A leucine sat on a helix of our target, with small alanines beside it and charged side chains all around, offering a hydrophobic foothold on a largely polar surface. The target was the small subunit of exodeoxyribonuclease 7 from Gemmatimonadota, and the binder was an antibody Fv. Every structure and binding outcome you will meet here was computed, and none was measured.

The target sequence: MSLEGRLRRLEEIVGQLETQDLELDRALAIFEEGVVHVREAERALAAAELRVEELLGDGDTLSTRPLGVGEE

The starting design: VH: EVQLVESGGGLVQPGGSLRLSCVASGLTVSKKAMSWVRQAPGKGLEWVSAISGDDGNTYYSDSVKGRFTISRDSSMNTLYLQMDSLRVEDTAVYFCARLFHKPLFFSPNPYNVLTYWGQGTLVTVSS VL: QSVVTQPPSVSAAPGQKVTISCSGGSFDDDDVLVSWYQQLPGTAPKLLIYDNSIRASGIPDRFSGSKSGTSATLDITGLQTGDEADYYCGTPGGSSFSVVFGGGTKLTVL

Structure prediction before any mutation:
Amino acid sequence: MSLEGRLRRLEEIVGQLETQDLELDRALAIFEEGVVHVREAERALAAAELRVEELLGDGDTLSTRPLGVGEE
Amino acid sequence: EVQLVESGGGLVQPGGSLRLSCVASGLTVSKKAMSWVRQAPGKGLEWVSAISGDDGNTYYSDSVKGRFTISRDSSMNTLYLQMDSLRVEDTAVYFCARLFHKPLFFSPNPYNVLTYWGQGTLVTVSS
Amino acid sequence: QSVVTQPPSVSAAPGQKVTISCSGGSFDDDDVLVSWYQQLPGTAPKLLIYDNSIRASGIPDRFSGSKSGTSATLDITGLQTGDEADYYCGTPGGSSFSVVFGGGTKLTVL
């Protein structure tokens, strides 16, 4: 499942948990599914950070230029 | 492109001292977690030490704790390993490596991945 | 303590598939993430696989990793003589900055 897919599923889960008719056992099952998606999303973000480092090298060595170059 | 170049290896007697250097380009040593890993001749890889990127805390394997000191110099973009009280079992090729470290709040286990490696420097401890 | 076990050697002919295993007592935990490193003769290790199954940049898709039950595996298909190397799996040492390596597997391509 993609990161975007996990985020969409988390939005659905939040909506399901906001239902006032929800039985406790069902609410716990949906909440536990949500914890899995949050955990996997965190892991996917770590993997994406590593991939960015591989592709761009150390972003901290990149220079930036101020937009107002004429102000000295 | 990241490059790591180790130096300072050589022949030393037991009880002696040696300082290894690892000059980096393409990454900022003072901002990134870094590690030393060693390999005794004909043996496998052994993690030795690491320094964190954020707070600069240092970590050591039990086999070297109290004898080795990891440090860095941001002005020279260089990682160091000071090795004191050397023993024959410290004989190895020593590699400098970038340690991609990411704690995961929903897991007891961090992301610890050695993403870039130098070519190594040989330390021989013998009488 | 934490012991990570690999077979000492494996071999196969060019074009074939080989599987290198990596096992440890904690591998049954879904939170344990495995990386794989290739060390060609006379060279430094390089990262092949991280996060159990993600290939590092530039690694061909004939290298694949997986983790199930108490073991992780590295599969290499379409074996080439240039794949002859030592292969190490690595795991994090908990919340510290440590890495625990397997003992290594020598791959011979016959």

Numbering runs sequentially along each chain. Antibody residues carry VH or VL, and unlabelled residues belong to the target.

That leucine was Leu50. At the start it was covered by Phe100, Tyr111, Val113 and Thr115 of VH CDR-H3, together with VL Tyr50. Salt bridges flanked this patch: VH Arg98 to Glu53, VH Lys102 to Glu49, VL Asp51 to Arg43 and VL Asp31 to Arg39. The tip of CDR-H3 reached Val38 and Glu42, while CDR-H1 met the loop around Asp58.

The first candidate combined VH R98N, F100W, L104G and Y116P, and the modelled interface deteriorated sharply. No reliable pose emerged, so we could only reason from the old contacts. Asparagine lacked the charge that had paired with Glu53, tryptophan added bulk against Glu49 and Leu50, and glycine had no side chain to lay on Glu42.

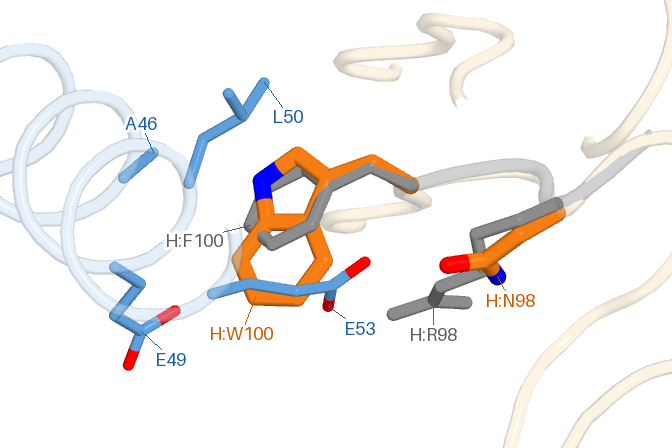
VH F100W and R98N on the earlier pose near Glu49, Leu50 and Glu53, with old side chains gray, new ones orange and target residues blue. Throughout, dashed lines are the polar contacts of just the one model drawn; a bond that most other predictions lack is treated as absent in the text.

VH K32H, R98Y and F100N with VL Y50W scored below the starting design. The placement was uncertain, but the substitutions removed the positive charges facing Asp60 and Glu53 and altered aromatic rings covering Leu50. Any of these could have mattered.

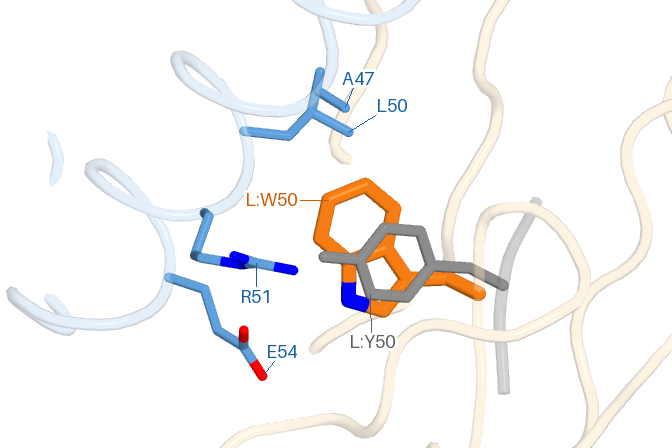
VL Y50W beside Ala47, Leu50, Arg51 and Glu54.

Next came VH L27H and L104A with VL Y50R and S57R, a poorer predicted binder. VL Arg50 stayed on Leu50 and formed a salt bridge with Glu54, but gave up the tyrosine's packing on Ala47. VH Ala104 only grazed Glu42, and VL Asp51 lost hold of Arg43. The new charge pair apparently did not repay those losses.

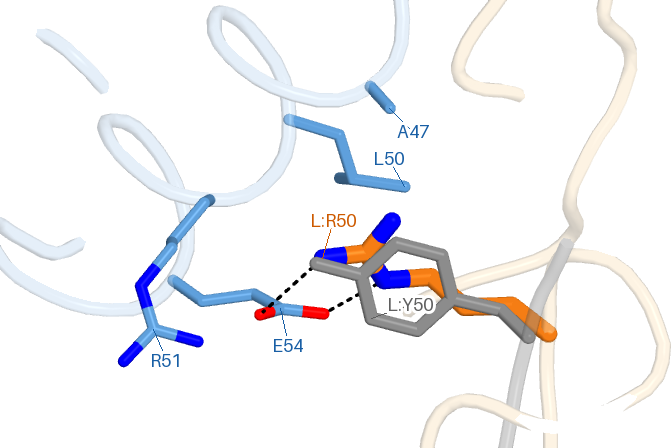
VL Y50R among Ala47, Leu50, Arg51 and Glu54.

VH T28I, L104P and Y116T with VL D30E were predicted to be tolerated, leaving the ranking about level. VH Ile28 kept the backbone hydrogen bond to Asp58 and exchanged the threonine's other bond for packing on Asp60 and Thr61. VH Pro104 drew back from Glu42 as VH Phe106 and Ser107 gained contact there. These trades may have cancelled out, and the starting design remained the best design so far.

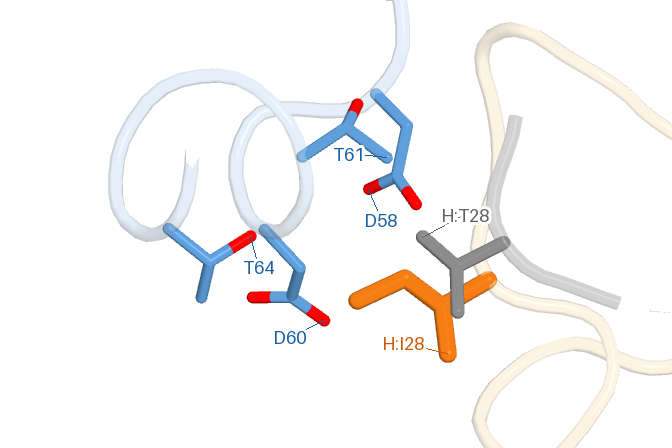
VH T28I near Asp58, Asp60, Thr61 and Thr64.

A candidate carrying VH F100Y, V113S and T115I with VL Y50N scored far below the start and found no dependable pose. Every original side chain had touched Leu50. Serine and asparagine were smaller and more polar than their predecessors, which plausibly left the leucine poorly covered.

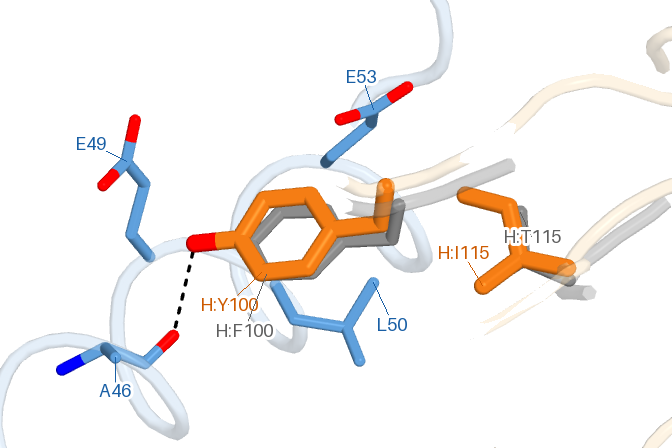
VH F100Y and T115I with Ala46, Glu49, Leu50 and Glu53.

VH R98K and T115N with VL Y50R and D51Q were predicted to diminish binding. VH Lys98 preserved the bridge to Glu53, VH Asn115 hydrogen-bonded to the same glutamate, and VL Arg50 again reached Glu54. However, neutral VL Gln51 met the backbone of Arg43 without a salt bridge. The pose shifted, and VH Phe106 lost its contacts with Arg39 and Glu42, so the added polar bonds came with losses along the helix.

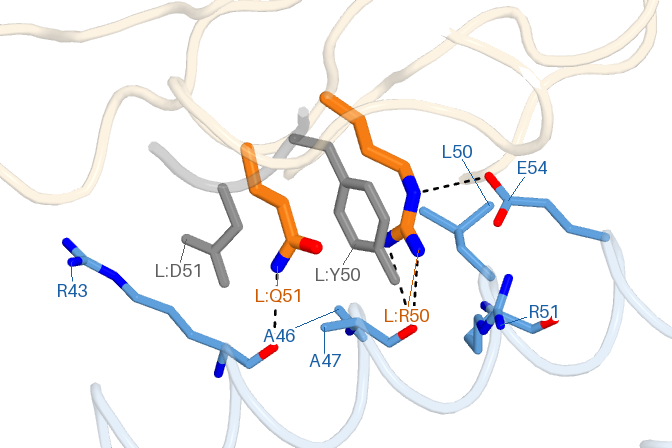
VL Y50R and D51Q near Arg43, Ala47, Leu50 and Glu54.

With VH G26A and F100E plus VL L33M and D51E, the modelled interface deteriorated badly, and no trustworthy pose remained. A glutamate replacing the ring on Glu49 and Leu50 could have both repelled the acid and uncovered the leucine. The VL substitutions also changed side chains that had held Arg43.

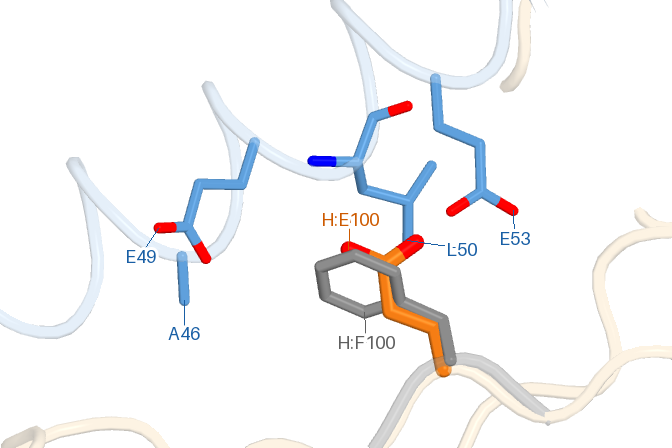
VH F100E on the earlier pose, facing Ala46, Glu49, Leu50 and Glu53.

VH F100L and F106W with VL D51N and A56N were predicted to be very damaging. Without a settled pose, the cause stayed open. Leucine kept the hydrophobicity over Leu50 but lost the flat ring, tryptophan enlarged the side chain on Val38 and Arg39, and VL Asn51 had no charge for Arg43.

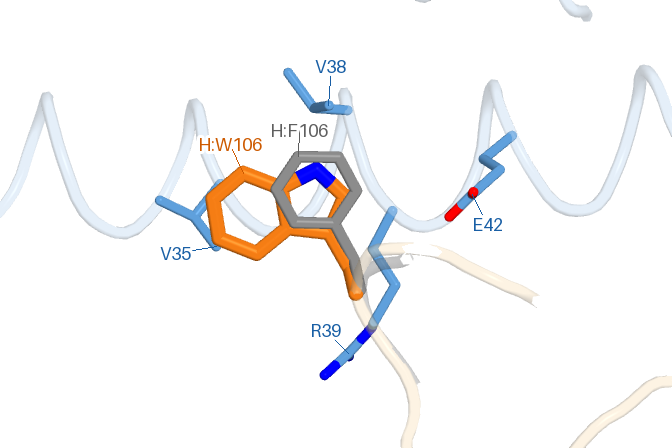
VH F106W on the earlier pose beside Val35, Val38, Arg39 and Glu42.

VH G26D, R98E and F100L with VL D51L made a much poorer predicted binder, also without a credible placement. Electrostatics offered a likely explanation: new acids stood where the antibody had met Asp58 and Glu53, while Arg43 lost its acidic partner.

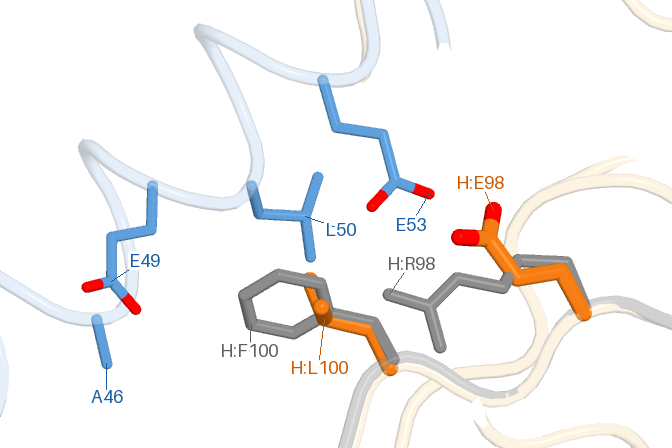
VH F100L and R98E on the earlier pose near Glu49, Leu50 and Glu53.

The candidate with VH F100H and V113Y plus VL Y50D and D51P scored below the start. Both new VH rings touched Leu50, although the histidine no longer packed on Glu49, and neither new VL residue kept steady contact. The antibody shifted, losing the VL links to Arg39 and Arg51, which suggested that its VL side had loosened.

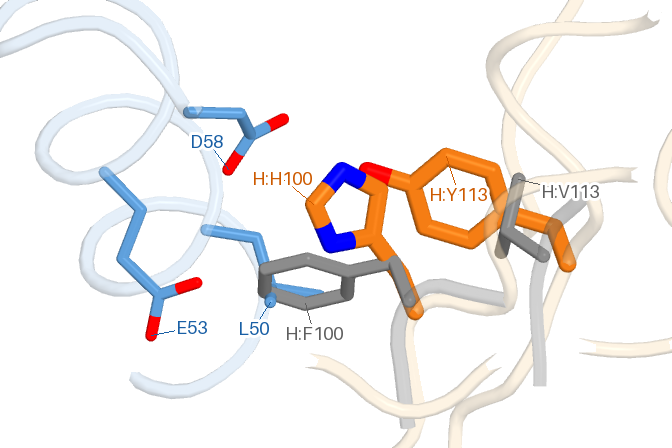
VH F100H and V113Y with Leu50, Glu53 and Asp58, the old binder laid onto the new pose.

VH F105L and F106G with VL D31R and A56G were predicted to boost binding. VH Phe105 had contributed only a backbone bond to Glu42, whereas the leucine packed on Val35 and Val38 and made backbone bonds to Arg39 and Glu42. VH Gly106 hardly touched the target, while VH Leu104 gained packing on Arg39 and Arg43. Perhaps removing the bulky rings let the loop settle against the helix. VL Arg31 packed on Arg39 in place of the old salt bridge, and VL Gly56 remained peripheral. No substitution could take sole credit, and all four were carried forward as the best design so far.

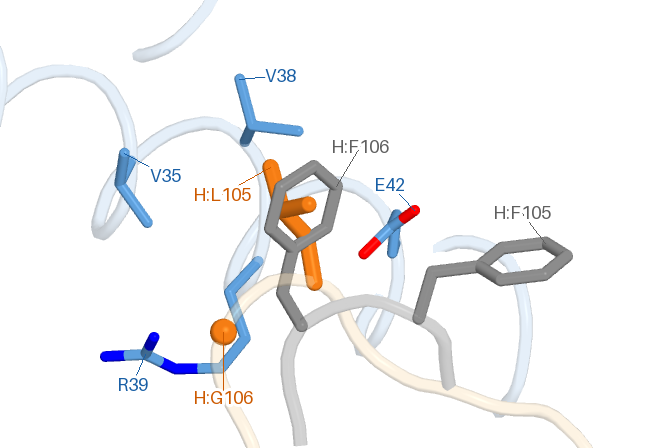
VH F105L and F106G beside Val35, Val38, Arg39 and Glu42.

On that background, VH G26E, Y111K and V113I with VL S57A scored far below the best design so far. No convincing pose was found. VH Tyr111 had lain across Arg43, Ala46 and Ala47, so lysine presumably lost the flat packing and brought a positive charge near the arginine. The new glutamate may likewise have repelled Asp58.

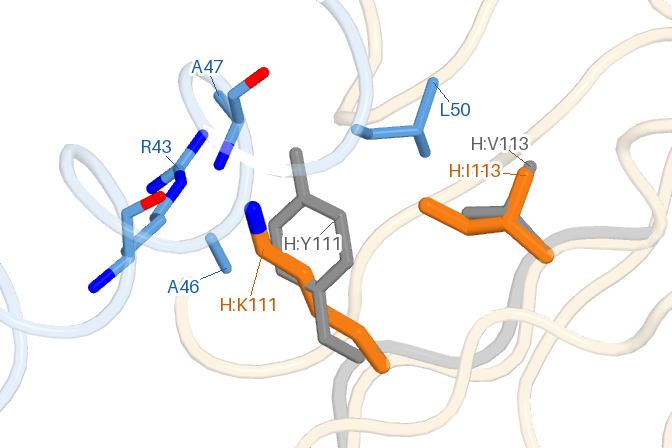
VH Y111K and V113I on the earlier pose near Arg43, Ala46, Ala47 and Leu50.

VH K31P, F100Y and G106R with VL Y50F were predicted to be damaging. The aromatic swaps kept their packing, and VH Tyr100 added a hydrogen bond to Glu49. VH Arg106 also reached Glu32 and Val35. Against that, proline removed the salt bridge to Asp60, and the backbone bonds from VH Leu105 to Arg39 and VL Arg55 to Arg51 disappeared. Those losses may have outweighed the gains.

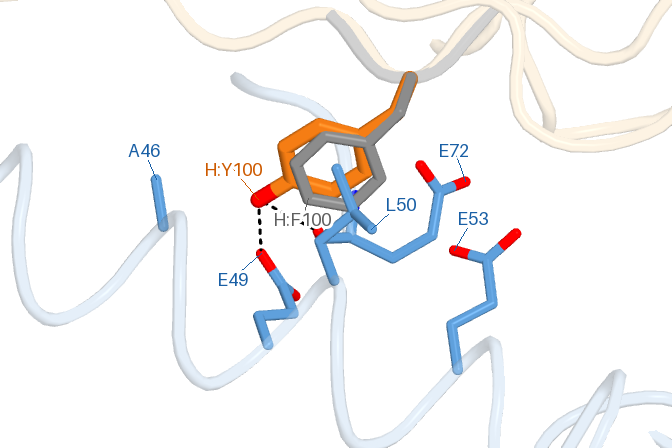
VH F100Y near Ala46, Glu49 and Leu50, the old binder laid onto the new pose.

VH L27F, F100P and L105F with VL S57Y gave a far poorer predicted binder with no secure pose. Proline removed the ring over Ala46, Glu49 and Leu50 and may have distorted CDR-H3. The leucine that had fitted against Val35 and Val38 was gone too.

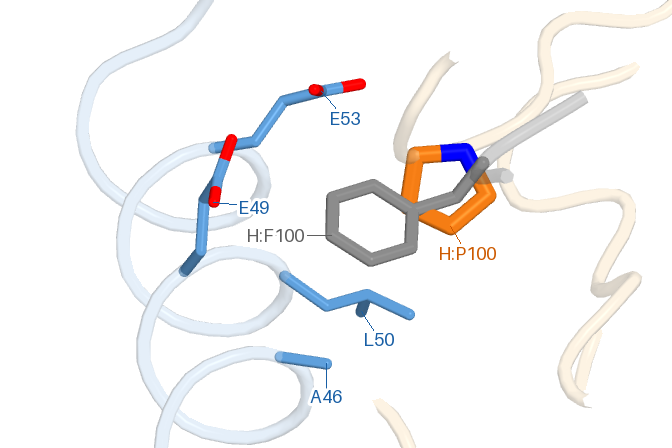
VH F100P on the earlier pose with Ala46, Glu49, Leu50 and Glu53.

Under VH F100D, L105P and Y111L with VL Y50F, the modelled interface deteriorated steeply and its pose was unresolved. Aspartate put an acid near Glu49, proline lacked a backbone NH to donate, and leucine replaced the ring over the alanines. Each was a plausible liability.

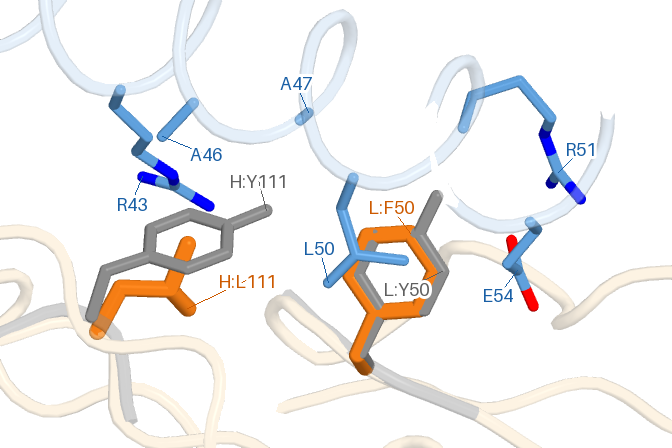
VL Y50F and VH Y111L on the earlier pose near Arg43, Ala46, Ala47 and Leu50.

VH N109Y, Y111F and N112L with VL F97Y were predicted to be advantageous, and all were kept. VH Phe111 packed on Arg43, Ala46 and Ala47 just as the tyrosine had, suggesting that this packing did not need the hydroxyl. The other positions made no steady target contact before or after, so the contacts did not explain the gain.

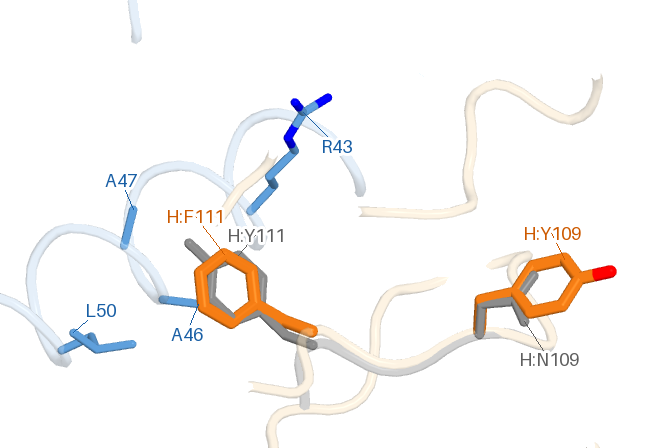
VH Y111F and N109Y with Arg43, Ala46, Ala47 and Leu50.

That candidate was the best overall. It carried VH F105L, F106G, N109Y, Y111F and N112L with VL D31R, A56G and F97Y, and was a far better predicted binder than the start, though its modelled interface was only moderately confident.

The final design: VH: EVQLVESGGGLVQPGGSLRLSCVASGLTVSKKAMSWVRQAPGKGLEWVSAISGDDGNTYYSDSVKGRFTISRDSSMNTLYLQMDSLRVEDTAVYFCARLFHKPLLGSPYPFLVLTYWGQGTLVTVSS VL: QSVVTQPPSVSAAPGQKVTISCSGGSFDDDRVLVSWYQQLPGTAPKLLIYDNSIRGSGIPDRFSGSKSGTSATLDITGLQTGDEADYYCGTPGGSSYSVVFGGGTKLTVL

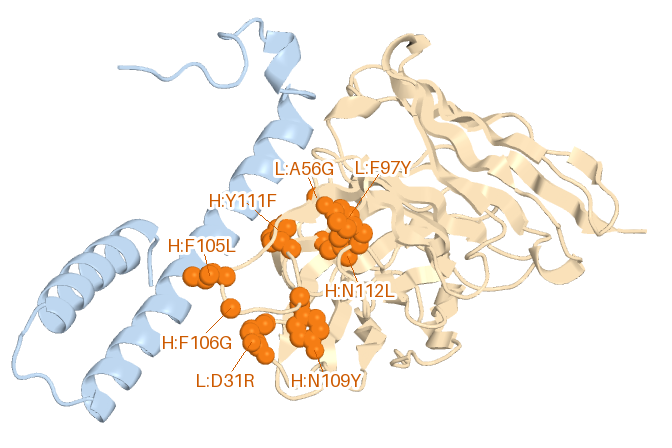
The whole final complex, target pale blue and binder pale orange, with side chains that differ from the start as orange spheres.

So what did this target want? Substitutions always came in groups, so these preferences are inferences. The predictions favored hydrophobic cover for Leu50 and the neighboring alanines: phenylalanine at VH 100, tyrosine at VL 50 and an aromatic ring at VH 111, supported by VH Val113 and Thr115. Around that core they favored matched charges, with VH Arg98 on Glu53, VH Lys102 on Glu49 and VL Asp51 on Arg43. At the CDR-H3 tip, they favored leucines at VH 104 and 105 followed by glycine, with backbone bonds to Arg39 and Glu42.

The predictions argued against acids facing Glu49, Glu53 or Asp58, and against trading core packing for extra polar bonds. Every candidate that replaced VH Arg98, VH Phe100, VH Val113, VL Tyr50 or VL Asp51 scored lower, even when the replacement was conservative.